Q: How does a small protein grip a site that mixes charged side chains, exposed loop backbone and scattered nonpolar patches? The target is a flavin reductase like domain-containing protein from Negativicutes, and the binder is an 82-residue minibinder.

Target: MNEHIEPFSYAEALMKALPKGVLLSTEKKGAMNTMVIGWGALGTNWGKPVLTVYVRESRLTRDYLDASGEFTVNVPLGAVDPEIIKVCGSKSGRDLDKIKTLSLTVQQGETVKAPAFKELPLTFECKVLFRQVEALENLAQQEGKWYPADQNGNKDRHIQYIAEITSAYIVK

Starting binder: SDFGLSEEDQKQLQIVLKVIREYFPNLTDKNILAVYVDDDPDDDDPDAKVFVVQFKDPDDDDGDDYLRLYKFKHGILFPLNV

Predicted starting complex, target first:
């Protein structure tokens, strides 16, 4: 039973939770994927409430987002099992079914196919409106810190997605 | 504290902690709850190591623990969970 909310009524809760880790979840052809994110913004663009998220080029989630254009952001409202953050933040969905491994309680989104979870009940359903690969040239010494080149010269940049919030609620 | 780590891993941990302290400047050793060193399952290079650091920000009275993951490979740190 979802308790619907105004998206900006939980802006402080979301912004405080982000640097500690929240889930970004996607769906592609019936397969679900989730990862930890730590960056984001709430705002207004194109006359709509929007949520901005950042996903590195190398992540499986990037592939899913480019295919579906839909996601959820899943936010705890109290203590969260640290194993959820450890597994979702350190493992690839290519190598591990995170949802099954963690026994997350899944429900389908109302406006998107991406999942919501009882364990991280504050939910923002989103449809992508804008996508841009990060430009690094103004980062100076921050570039070397966040985007060190690997052995092949690849810097694994973030892609910025700005998405309309199509539904917001607390999973009960 | 050595967290049960080898001397080499302890030296590398100090590099990781220096980076974490750029974001959490008041972080002390008392705030570091656990450190693990793990292989990277996506990288078969035997020199690649993943440091998992669990800590509490002393400036965040009511927060949950932080978990930060860094790959250390050939003298370079790669942040993993951001």

A: It must replace the water it displaces with suitable partners. All structures and outcomes here come from computation, not from experiment. Each candidate carries binder mutations made on the best design so far, called the reference.

Q: Could you tell me whether S1G+R68H makes this a weaker binder?

A: Yes, it is predicted to be weaker. The mutations remove a hydroxyl at the N-terminus and shorten a basic side chain in strand 3. Neither design has a reliable pose, so contacts cannot explain the loss.

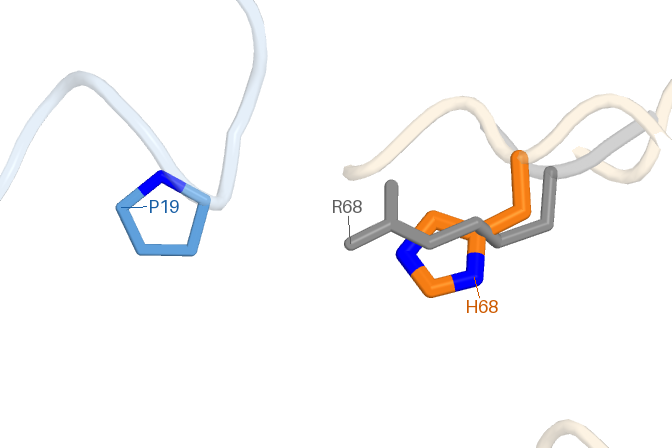
R68H near target P19, with the old side chain gray, the new one orange and target residues blue. In every panel, a dashed line is a polar contact in that particular model; the text counts only contacts that most of the models share.

Q: Characterise the binding outcome of G63Y+P79I.

A: Predicted binding is impaired. A flexible loop glycine becomes aromatic, and a rigid proline in strand 4 becomes a branched residue. The binder's placement remains uncertain, as does the cause.

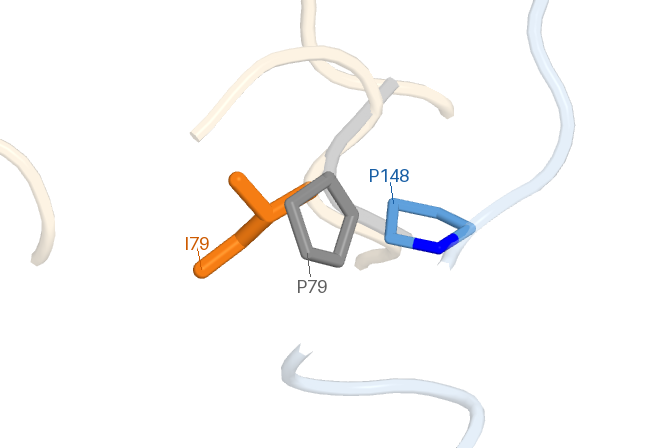
P79I near target P148, with the old binder laid onto the new pose.

Q: Does I76M+F78M compromise recognition of the target?

A: Yes, modelled recognition suffers. Flexible methionines replace a branched and an aromatic side chain in strand 4, with no dependable contacts to interpret.

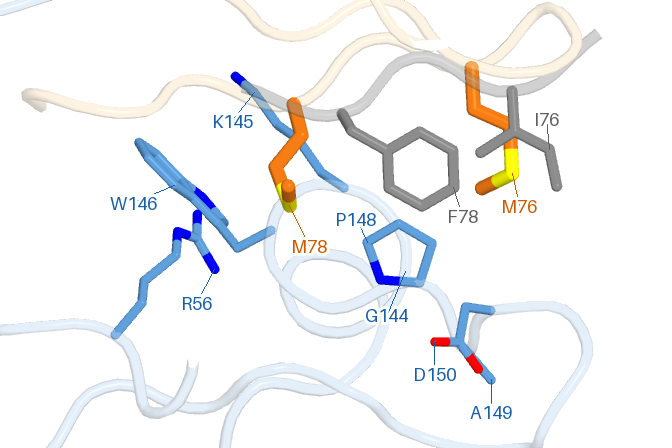
I76M+F78M with target residues including W146, P148, A149 and D150.

Q: Say whether Y66P+N81S raises binding.

A: It doesn't; it lowers predicted binding. Proline removes a backbone NH from strand 3, and serine shortens a loop side chain, but no trustworthy pose shows which matters. The start remains the reference.

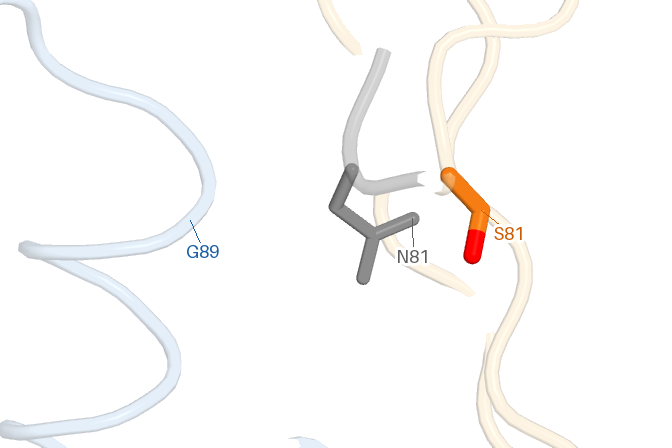
N81S near target G89.

Q: I wonder whether D64N+L67T makes the binder weaker.

A: Not weaker; far stronger, in fact, by prediction, and a well-defined pose appears. The binder's loop residue N64 hydrogen-bonds to the backbone of target G78 and V80, rests on target A79, and bonds through its own backbone to target K20. In strand 3, T67 lies against target I85. Asparagine can donate hydrogen bonds that aspartate cannot, and threonine is smaller than leucine, but neither mutation can take sole credit. This becomes the reference.

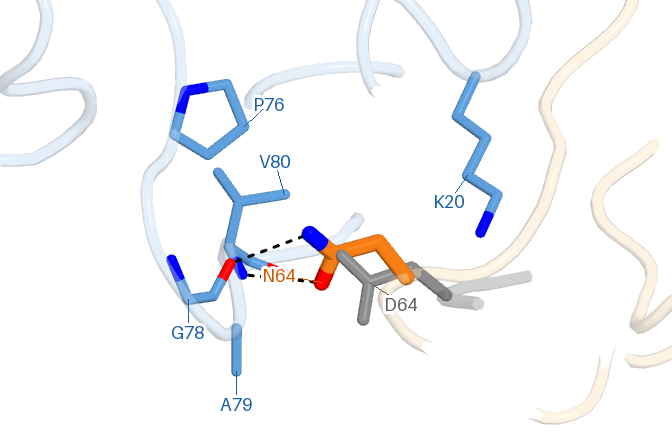
D64N with target K20, G78, A79 and V80.

Q: How would you characterise V52H+L69K?

A: Computed binding is severely impaired. In the reference, V52 in strand 2 grazes target K86 and S90, while L69 in strand 3 covers target G89 and S90. With both made polar, the pose becomes unreliable. Burying polar groups near the target's lysine may be costly.

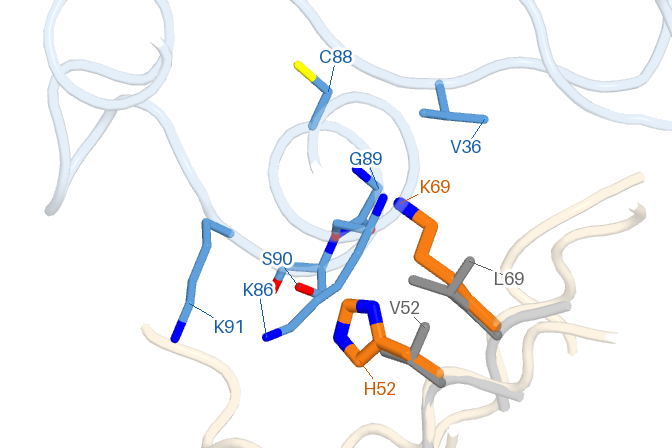
V52H+L69K laid onto the earlier pose, near target K86, G89, S90 and K91.

Q: Is recognition compromised by D45N+F78L?

A: Yes, badly, the predictions say. The binder's loop residue D45 hydrogen-bonds to target Q151, and its F78 lies across target P148, A149 and D150. The candidate has no settled pose. Leucine may cover that stretch less well than a flat ring, though losing the charge at 45 could also matter.

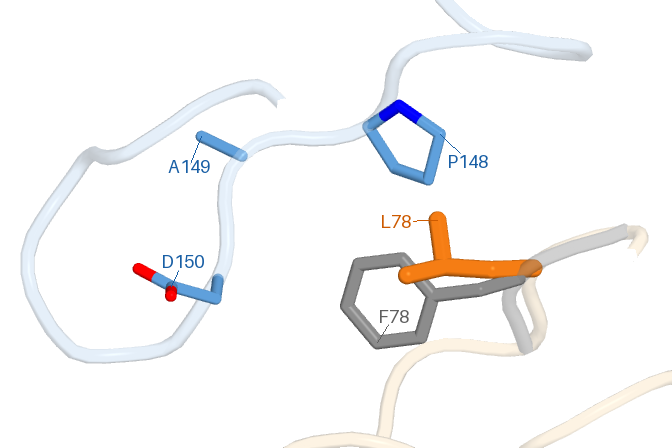
F78L laid onto the earlier pose, beside target P148, A149 and D150.

Q: Say whether L69F raises binding.

A: It does, in the model. Like leucine, phenylalanine sits on target G89 and S90, and its ring plausibly suits the flat backbone that glycine exposes. Elsewhere, binder P79 gains contact with target P148, while binder V82 eases off target G38. L69F is carried forward.

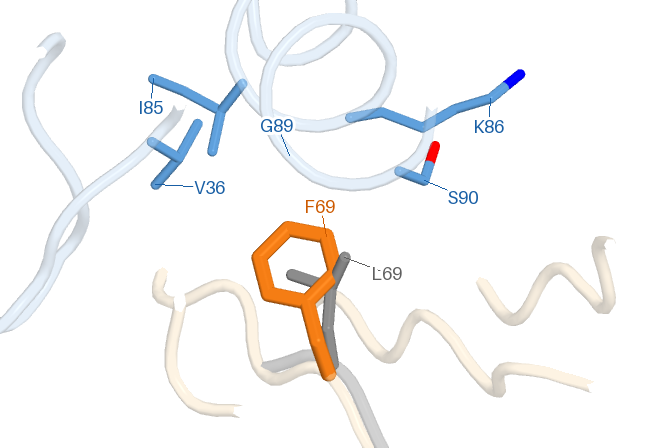
L69F with target I85, K86, G89 and S90.

Q: Might T67S+L80R make a weaker binder?

A: Not weaker, just about equivalent in predicted strength. Serine only brushes target I85 and K20, giving up threonine's packing. Loop residue L80 skims target R56 and R59, whereas R80 lies against R59, bonds to it through the binder backbone, and hydrogen-bonds to the backbone of target G89. However, two positive charges now sit close together, and binder Y23 loses its bond to target K145. Gains and costs may cancel, and the reference stays.

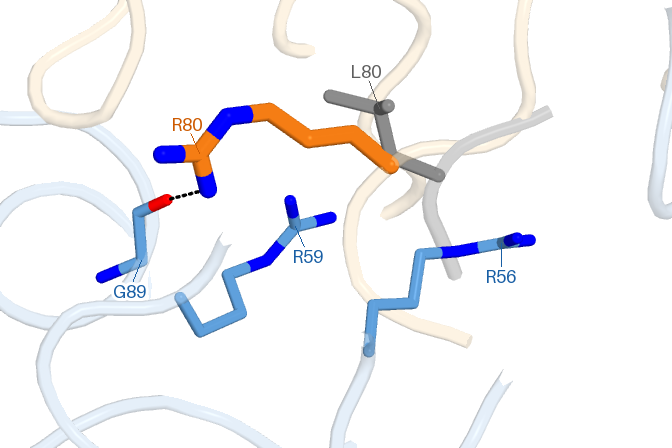
L80R with target R56, R59 and G89.

Q: Describe the binding outcome of Q54K.

A: Predicted binding is greatly impaired. Q54, in the binder's strand 2, hydrogen-bonds to the backbone of target P82; with lysine, no convincing pose remains. Lysine may fail to reproduce the amide's geometry while bringing positive charge near target K86.

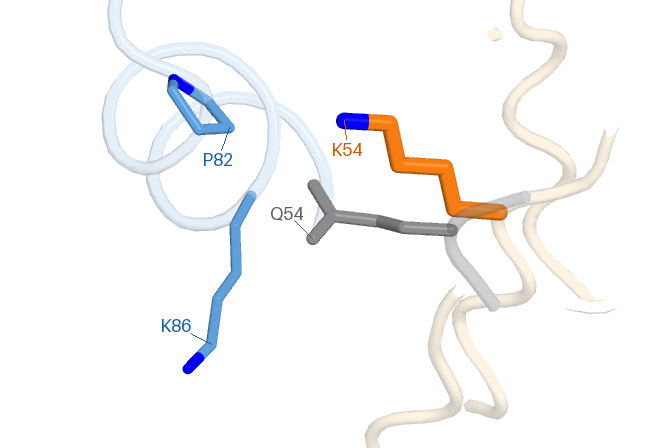
Q54K with target P82 and K86.

Q: Does Y66K compromise recognition?

A: Yes, modelled recognition falls sharply. Binder Y66 rests on target P19 and K20, and the candidate cannot be placed reliably. A ring likely suits the proline and the lysine's hydrocarbon stem better than another positive charge does.

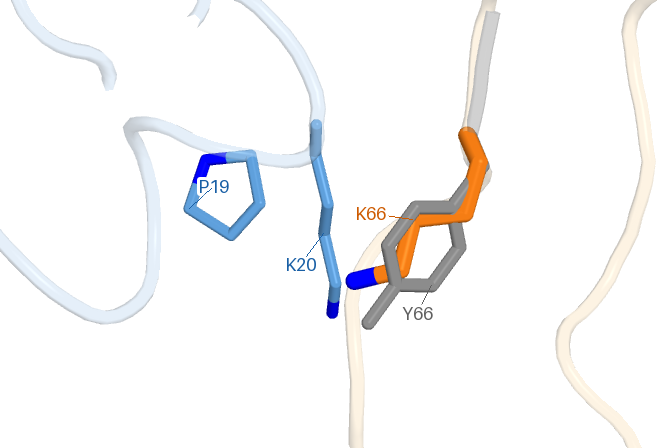
Y66K laid onto the earlier pose, beside target P19 and K20.

Q: Tell me whether D42Q+V82M raises binding.

A: It is predicted to. Loop residue 42 trades salt bridges with target R59 and R94 for packing against target R94 and D95 and a hydrogen bond to D95. At the C-terminus, valine makes only glancing contacts, whereas M82 nestles against target P19, K20, G21, V36 and G38, its backbone bonding to target W39. Binder N81 gains bonds to target R59 and G89, and binder V52 settles on target K86, although binder Y23 and D45 lose hydrogen bonds. Methionine's reach may help, but its share is not isolated. Both mutations enter the reference.

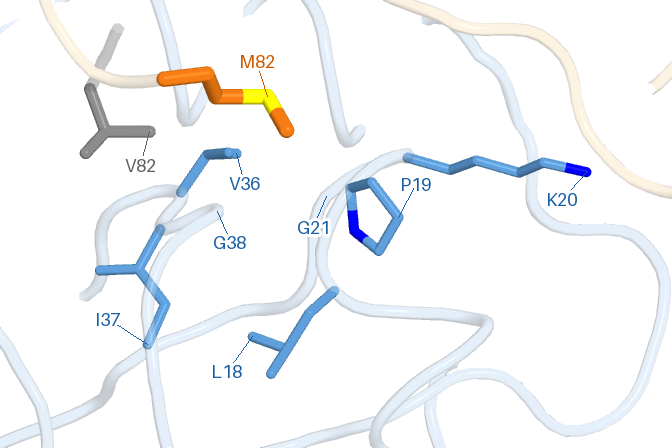
V82M near target P19, K20, G21, V36 and G38, with the old binder laid onto the new pose.

Q: Would L77M make this a weaker binder?

A: Yes, it is expected to be weaker. Either side chain at this strand 4 position scarcely reaches target P148, so local contacts explain little. Binder I76 gains contact with target D150 while binder Q42 loses its hold on target R94 and D95, suggesting an indirect effect.

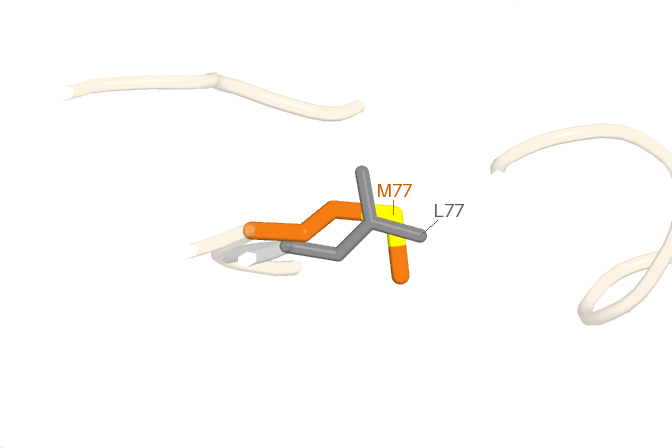
L77M, with no target residue close enough to draw.

Q: Characterise the outcome of Q12K+N64D.

A: Computed binding is essentially unchanged. Position 12, in helix 1, makes no lasting target contact either way. D64 gives up asparagine's hydrogen bonds, including those to target G78 and V80, but both it and binder D62 form salt bridges with target K20, which may compensate. The reference stays.

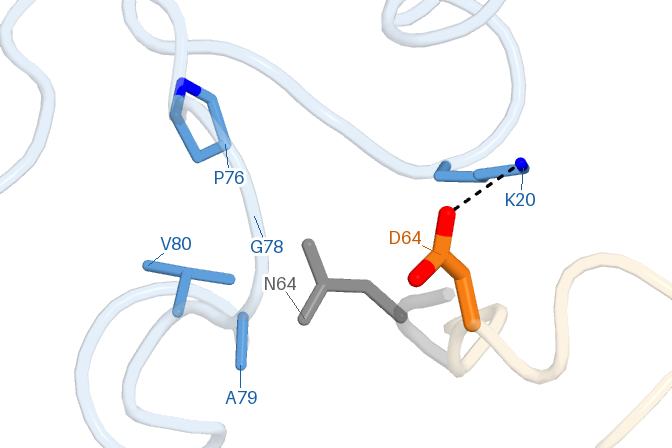
N64D with target K20, G78, A79 and V80.

Q: Does N64D+L77I compromise recognition?

A: Yes, predicted recognition is heavily compromised. In the reference, N64 holds the target's G78 to V80 loop and L77 just reaches target P148; the candidate has no clear pose. Since N64D is tolerated alongside Q12K, the branched isoleucine or the combination may be responsible, but the contacts do not say why.

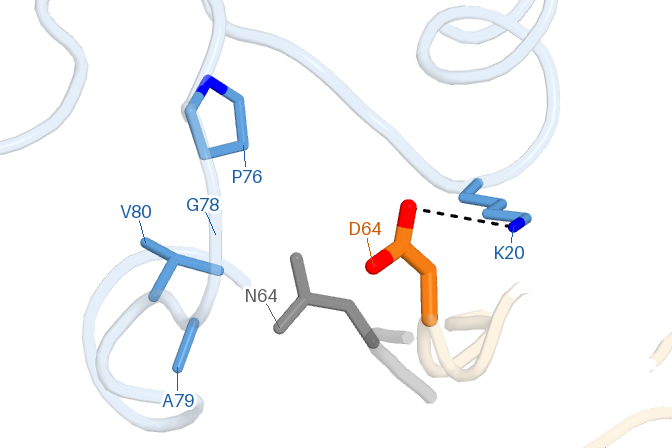
N64D near target K20, P76, G78 and V80.

Q: Which design is best overall?

A: The one carrying D42Q+D64N+L67T+L69F+V82M. It has a confidently modelled interface and is predicted to bind far better than the start.

Final binder: SDFGLSEEDQKQLQIVLKVIREYFPNLTDKNILAVYVDDDPQDDDPDAKVFVVQFKDPDDDDGNDYTRFYKFKHGILFPLNM

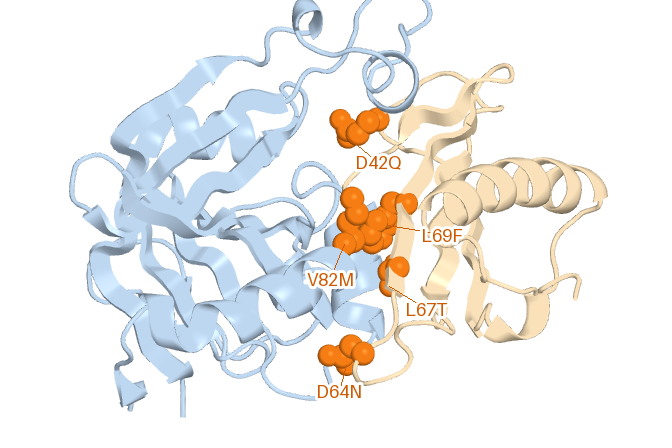
The final complex, with the target pale blue, the binder pale orange and side chains that differ from the start as orange spheres.

Q: What does this target want from a binder?

A: The predictions favor aromatic rings at binder 66, against target P19 and K20, and at binder 69, over target G89 and S90, plus glutamine at binder 54 to bond with the backbone of target P82. Single mutations support all three.

Paired mutations suggest, less firmly, phenylalanine at binder 78 along target P148 to D150, a long nonpolar side chain at binder 82, a small one at binder 67 and a neutral amide at binder 42. At binder 64, asparagine pairs with exposed target backbone, though aspartate can serve in one setting by engaging target K20.

On the binder, the predictions argue against lysine at 54 or 66, making 52 and 69 polar together, and replacing L77, however little it appears to touch.